Side-chain replacements in a minibinder against an HTH crp-type domain

The starting design is an 83-residue minibinder that rests its first two helices against an HTH crp-type domain-containing protein from Chitinophagaceae, covering the end of a target helix and the neighboring strands and loops. All structures and effects described here are computed, and none comes from a binding measurement.

Target sequence: MRKRVAKALIDIVDKFKVTDTTKAIEISREEIGQYIGTATESLNRTISDFKAEGLIDISKGKIVPINMDKVRNLRY

Starting binder sequence: PSEEELELEARIESLLEGVVASRARGRDPREYARNIAEWLRRNYSGFSRREIERGARRVARRNAGNPAFRRAYRAFIRALRAL

A model of the two together, with the target as the first chain:
């Protein structure tokens, strides 16, 4: 699950960089679930783990990448 | 406080909850605190350091009964001032 969520974050963030926005990227939990094809408790646990690891913030169902360098360099 | 200031405070509170969770898992809070301080300065650049500190103090007052949160707050303020 960790690898799938990390890939989803990377792919989505890379798309936003093409749009040249300066605002923080906000991704819904639903968008991540749709991207990887599941919305399970395993996804929720992984998102919670990523927040505790300082990779993302999550508030009110919105996921905000905090440290994409770490996400790109995760070891599996 | 303005709507923008309330949004900043809500973000700071969420980020500090992350520092608390990280420390509960045995991780070093100083690196996390530095990363969120840098991220806030970059993504909330319309707010000065003093304005971010004021918002963080209001958040800390609302969480004064939580020692883990007070430690997260102090780590954040130290990191923010060191930028």
């Amino acid at each position: 699950m960790r690898k799938r969520v990390a890939k989803a974050l990377i792919d989505i963030v890379d798309k936003f960089k093409v749009t040249d926005t300066t605002k923080a990227i906000e991704i819904s939990r639903e968008e991540i679930g749709q991207y990887i094809g599941t919305a399970t408790e395993s996804l929720n646990r992984t998102i919670s783990d990523f927040k505790a690891e300082g990779l993302i913030d999550i508030s009110k169902g919105k996921i905000v990448p905090i440290n994409m360098d770490k996400v790109r360099n995760l070891r599996y | 406080p303005s709507e923008e200031e309330l949004e900043l405070e809500a973000r700071i509170e969420s980020l500090l909850e992350g520092v608390v969770a990280s420390r509960a898992r045995g991780r070093d809070p100083r690196e996390y605190a530095r990363n969120i301080a840098e991220w806030l300065r970059r993504n909330y650049s319309g707010f000065s350091r003093r304005e971010i500190e004021r918002g963080a103090r209001r958040v800390a007052r609302r969480n004064a009964g939580n020692p883990a949160f007070r430690r997260a707050y102090r780590a954040f303020i130290r990191a923010l001032r060191a930028l």

On binder helix 1, R11 forms salt bridges with target E26 and D57, S14 hydrogen-bonds to target K51, D57 and I58, and L15 lies against target D57. Farther along, binder A21, S22 and R25 gather around target A52. From helix 2, binder Y32 meets target K51 and G54, while binder W39 covers target A24, V64 and I66. This design is the first baseline, the best so far, on which a new design is built and against which it is judged.

The first design carries N35->R in helix 2 and is predicted to destabilize the complex greatly. Binder N35 only grazes target N67, and with arginine no reliable binding mode emerges. The longer, positive side chain may be poorly accommodated near target K70.

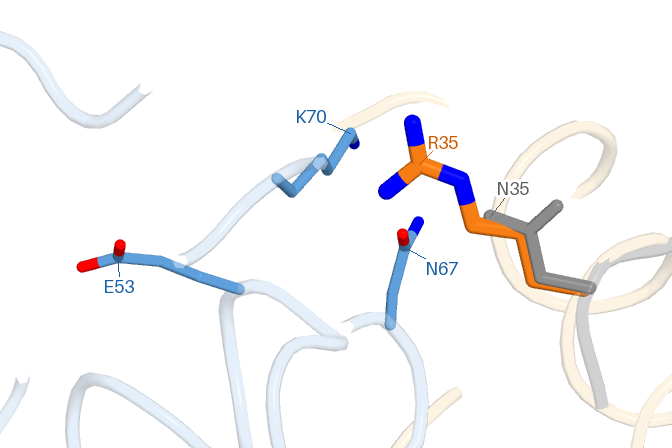
N35->R is overlaid on the earlier pose near target E53, N67 and K70, with the old side chain gray, the new one orange and target residues blue. Dashes in these pictures mark polar contacts in a single prediction; some don't hold up in repeat predictions, and the text doesn't count them.

With L15->R in helix 1, computed binding goes down sharply. The leucine rests on target D57, whereas the arginine variant cannot be placed with confidence. Although a positive charge might seem to suit an aspartate, D57 already pairs with binder R11, and another arginine may crowd or repel that partner.

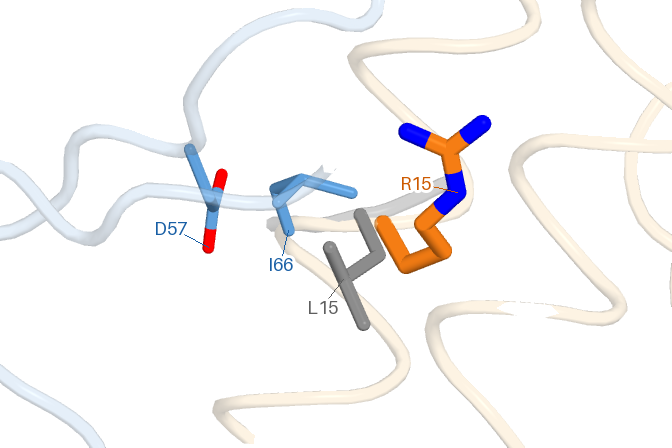
L15->R is overlaid on the earlier pose beside target D57 and I66.

The replacement R23->I in helix 1 is favored by the calculation. Neither side chain makes a lasting target contact, and binder W39 loses a hydrogen bond to the backbone of target P65, so the contacts do not explain the gain. This design becomes the baseline.

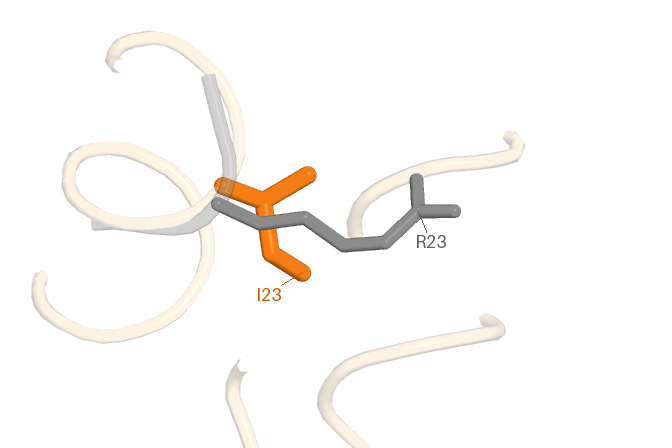
R23->I is shown, with no target residue close enough to draw.

Together, A24->R and R25->K in helix 1 are expected to enhance affinity. Binder position 24 has no steady partner before or after. K25 retains the salt bridge to target D49 and the packing on target A52, but sheds the arginine's close approach to the like-charged target R45. Elsewhere, binder Y32 gains contact with target I66 and binder W39 loses target A24. Reduced repulsion is a plausible cause, though neither replacement can be credited alone. Both enter the baseline.

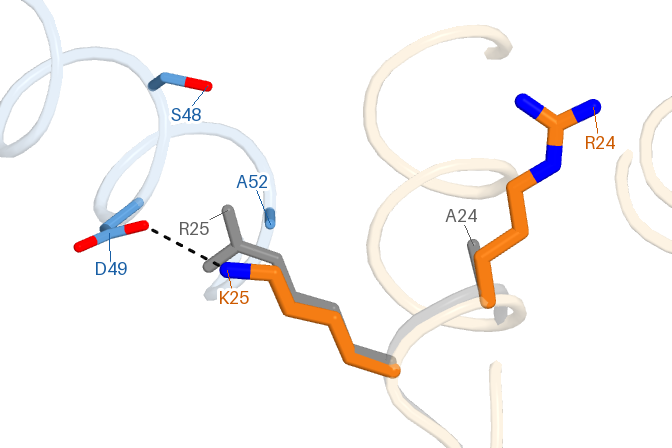
A24->R and R25->K are shown with target S48, D49 and A52.

A design with A21->N in helix 1 is strongly disfavored by the calculation. The alanine's methyl group sits against target A52, but asparagine finds no stable contact, and binder S14 loses its backbone hydrogen bond to target K51. New contacts from binder R27 and W39 do not compensate. The close approach of the helices here probably suits a small nonpolar residue, and A21 stays.

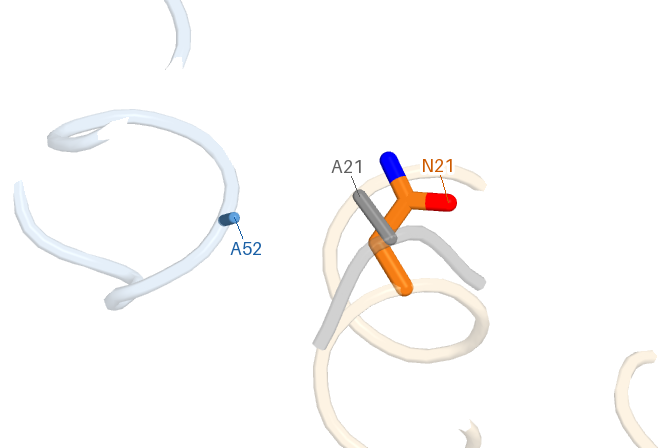
A21->N is shown beside target A52.

Combining S14->F in helix 1 with N35->M in helix 2 sends computed binding far down. In the baseline, binder S14 hydrogen-bonds to target K51, D57 and I58, and binder N35 brushes target N67; the variant has no dependable placement. Phenylalanine lacks serine's hydroxyl and needs much more room, which could account for the loss, but methionine may contribute too.

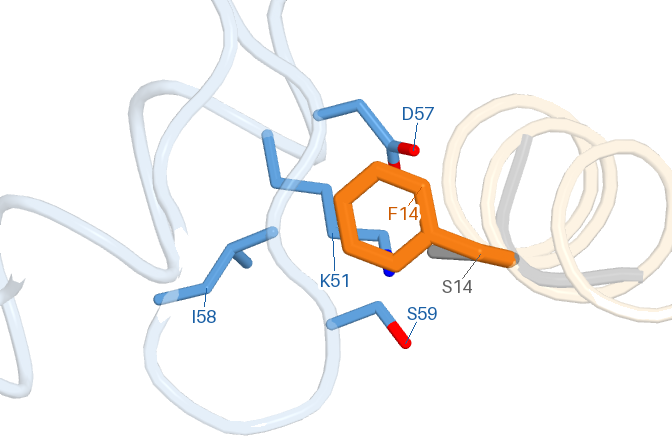
S14->F is overlaid on the earlier pose among target K51, D57, I58 and S59.

The helix 1 pair R11->H and L15->I is expected to reduce affinity severely. Binder R11 bridges target E26 and D57, and binder L15 now touches target I66 as well as D57. After the replacements, the binding geometry is uncertain. Histidine is shorter than arginine and mostly neutral, while isoleucine branches closer to the backbone than leucine, so either could upset this patch.

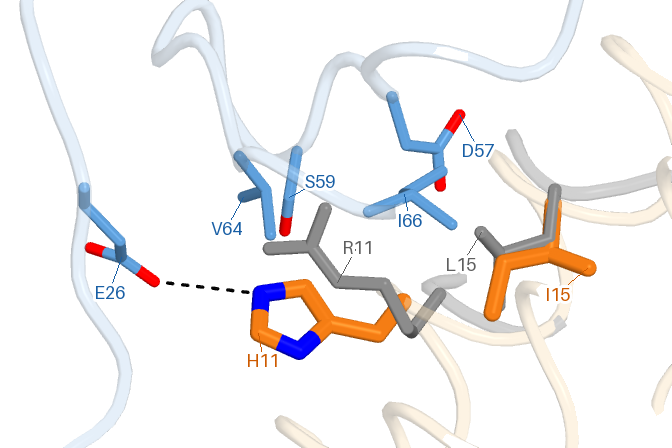
R11->H and L15->I are shown with target E26, D57, S59, V64 and I66.

At the binder's N-terminus, P1->M is predicted to stabilize the complex. Neither residue engages the target consistently. Binder W39 regains its packing against target A24, but the contacts reveal no direct link to the terminus. M1 is carried forward into the baseline.

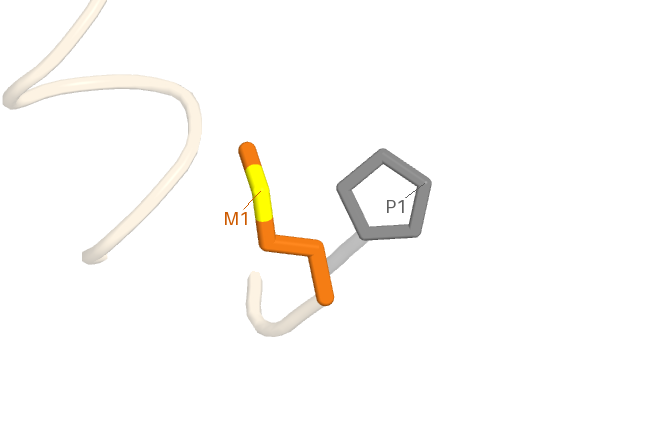
P1->M is shown, with no target residue near enough to include.

The calculation heavily disfavors the design combining S14->F and Y32->K. In the baseline, both binder residues hydrogen-bond to target K51, and the tyrosine ring lies over target G54. The variant docks differently, with F14 against target A8, D11, I12, K15, E31 and Y35, and K32 touching target Q34 and bonding to its backbone. These new contacts probably reflect a binder displaced from a site it no longer fits, though the share of each replacement is unknown.

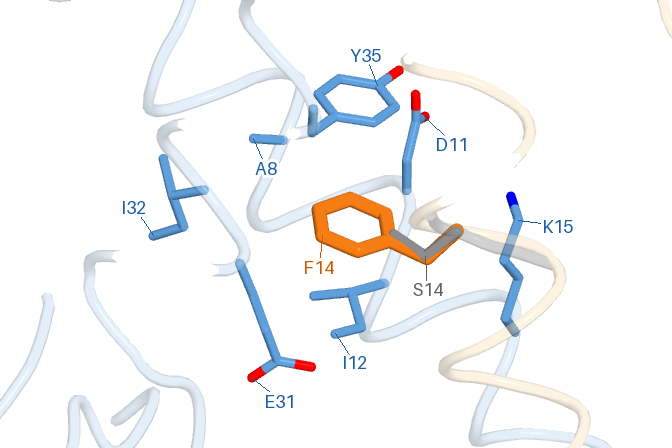
S14->F is shown with the old binder overlaid on the new pose, near target A8, D11, I12, K15, E31, I32 and Y35.

When helix 2 receives N35->E and W39->V, computed binding falls steeply. In the current baseline, binder N35 hydrogen-bonds to the backbone of target I66 and leans on N67, while binder W39 spans target A24, V64 and I66. No trustworthy arrangement is found for the variant. Valine is probably too small to cover that nonpolar patch, and glutamate lacks asparagine's hydrogen-bond donor, but the two effects cannot be separated.

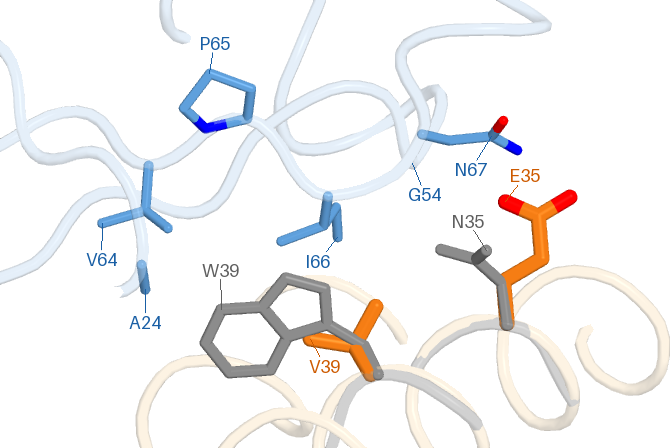
N35->E and W39->V are overlaid on the earlier pose with target A24, G54, V64, P65, I66 and N67.

The single replacement L15->Y is predicted to destabilize the complex substantially. Leucine fits against target D57 and I66, whereas tyrosine leaves the binder without a well-defined position. Taken with the arginine result, this suggests a space suited to a medium-sized aliphatic side chain.

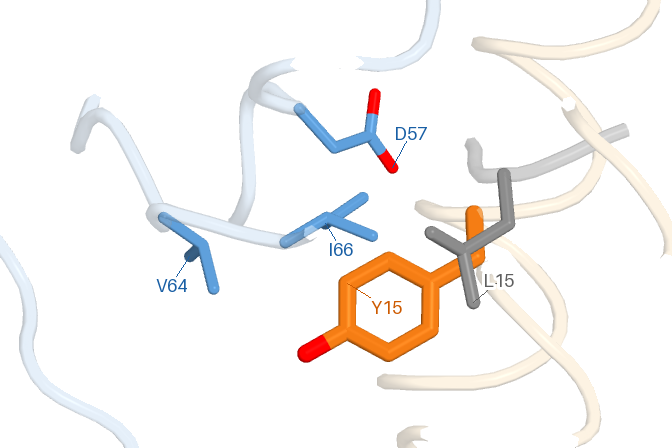
L15->Y is shown with target D57, V64 and I66.

For W39->F, a large reduction in affinity is expected. Phenylalanine still reaches target A24, V64 and I66, but binder N35, one turn away, loses its hold on target I66 and N67. The larger tryptophan ring may fill the patch more completely and set helix 2 where N35 can bond.

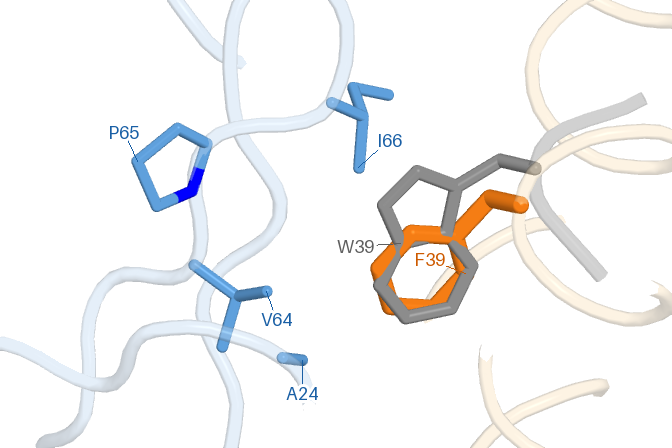
W39->F is shown against target A24, V64, P65 and I66.

Pairing R11->K with S22->I in helix 1 is strongly disfavored by the calculation. The baseline has the arginine's salt bridges to target E26 and D57 and a hydrogen bond from binder S22 to the backbone of target A52; the variant yields no convincing complex. Lysine shortens the reach of the charge, and isoleucine puts bulk where a hydroxyl was, so both are possible causes.

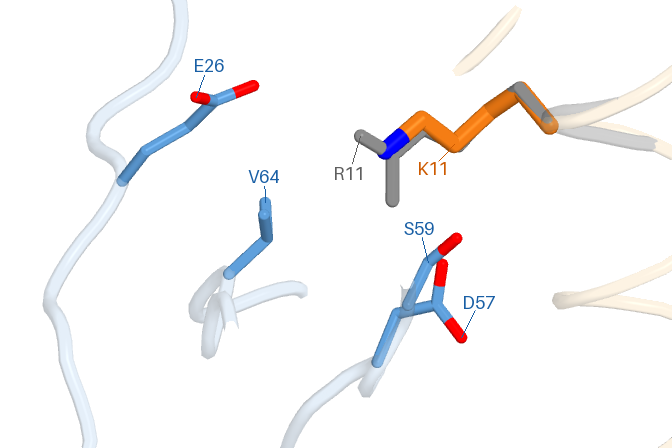
R11->K is overlaid on the earlier pose near target E26, D57, S59 and V64.

With R11->K alone, computed binding also goes far down. The lysine merely skims target S59 and V64, the salt bridges to target E26 and D57 disappear, and binder S14 loses its backbone hydrogen bond to target K51. Positive charge thus appears insufficient. Arginine's length and broad guanidinium group probably let it engage both carboxylates at once.

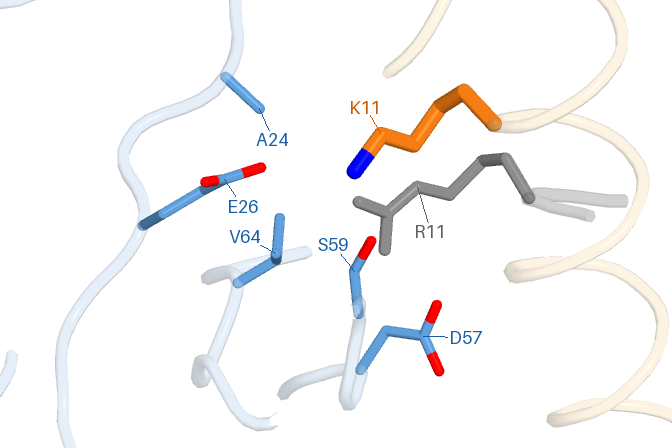
R11->K is shown with target A24, E26, D57, S59 and V64.

A design bearing R11->Y and L15->M is predicted to make the complex much less stable. The original residues pair with target E26 and D57 and pack against D57 and I66, respectively, but the variant's position cannot be established. Tyrosine cannot form salt bridges, which fits the lysine result, while the effect of methionine remains unresolved.

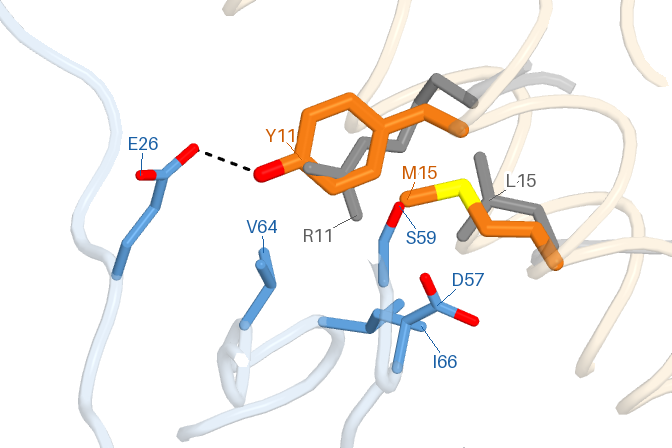
R11->Y and L15->M are shown with target E26, D57, S59, V64 and I66.

In helix 2, Y32->W is expected to reduce affinity greatly. Tryptophan keeps the contact with target G54 and reaches target I66, but gives up tyrosine's hydrogen bond to the backbone of target K51. Binder S22 also loses its bond to target A52, and binder N35 parts from target I66 and N67. The missing hydroxyl and bulkier ring may together unsettle both helices.

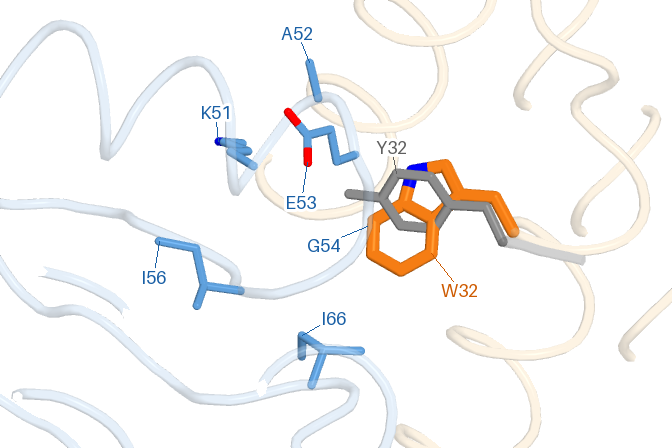
Y32->W is shown among target K51, A52, E53, G54, I56 and I66.

The best design overall is the baseline carrying P1->M, R23->I, A24->R and R25->K. The calculation favors it over the starting design by a wide margin, and its interface is predicted with confidence.

Final binder sequence: MSEEELELEARIESLLEGVVASIRKGRDPREYARNIAEWLRRNYSGFSRREIERGARRVARRNAGNPAFRRAYRAFIRALRAL

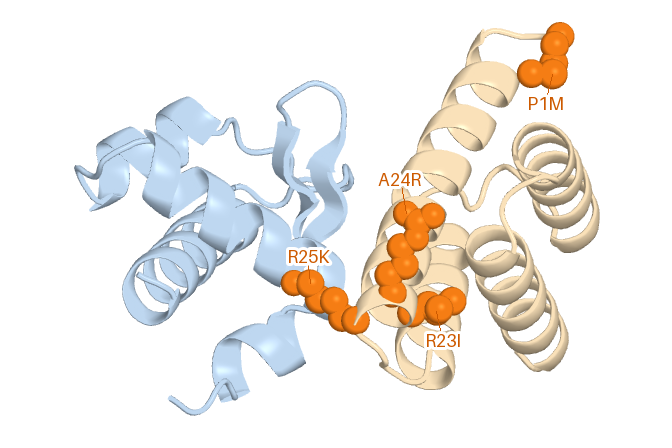
The final complex shows the target in pale blue and the binder in pale orange, with side chains that differ from the start as orange spheres.

Against this target, the predictions favor a binder with arginine at position 11 for target E26 and D57, a small hydrogen-bonding serine at 14, and leucine at 15 against target D57 and I66. Around target A52, they favor alanine at binder position 21, with serine at 22 bonding to the target backbone and lysine at 25 pairing with target D49. On helix 2, they favor tyrosine at 32 for target K51 and G54, asparagine at 35 for the backbone of target I66, and tryptophan at 39 over target A24, V64 and I66. The evidence is less direct for binder positions 14, 22 and 25, which change only alongside another residue.

The predictions argue against added bulk at binder positions 14, 15, 21 and 35, and even against the conservative-looking R11->K, Y32->W and W39->F. The computed gains come from designs that leave the central contacts in place and alter the rim of the interface or residues outside it, often for reasons the contacts do not reveal.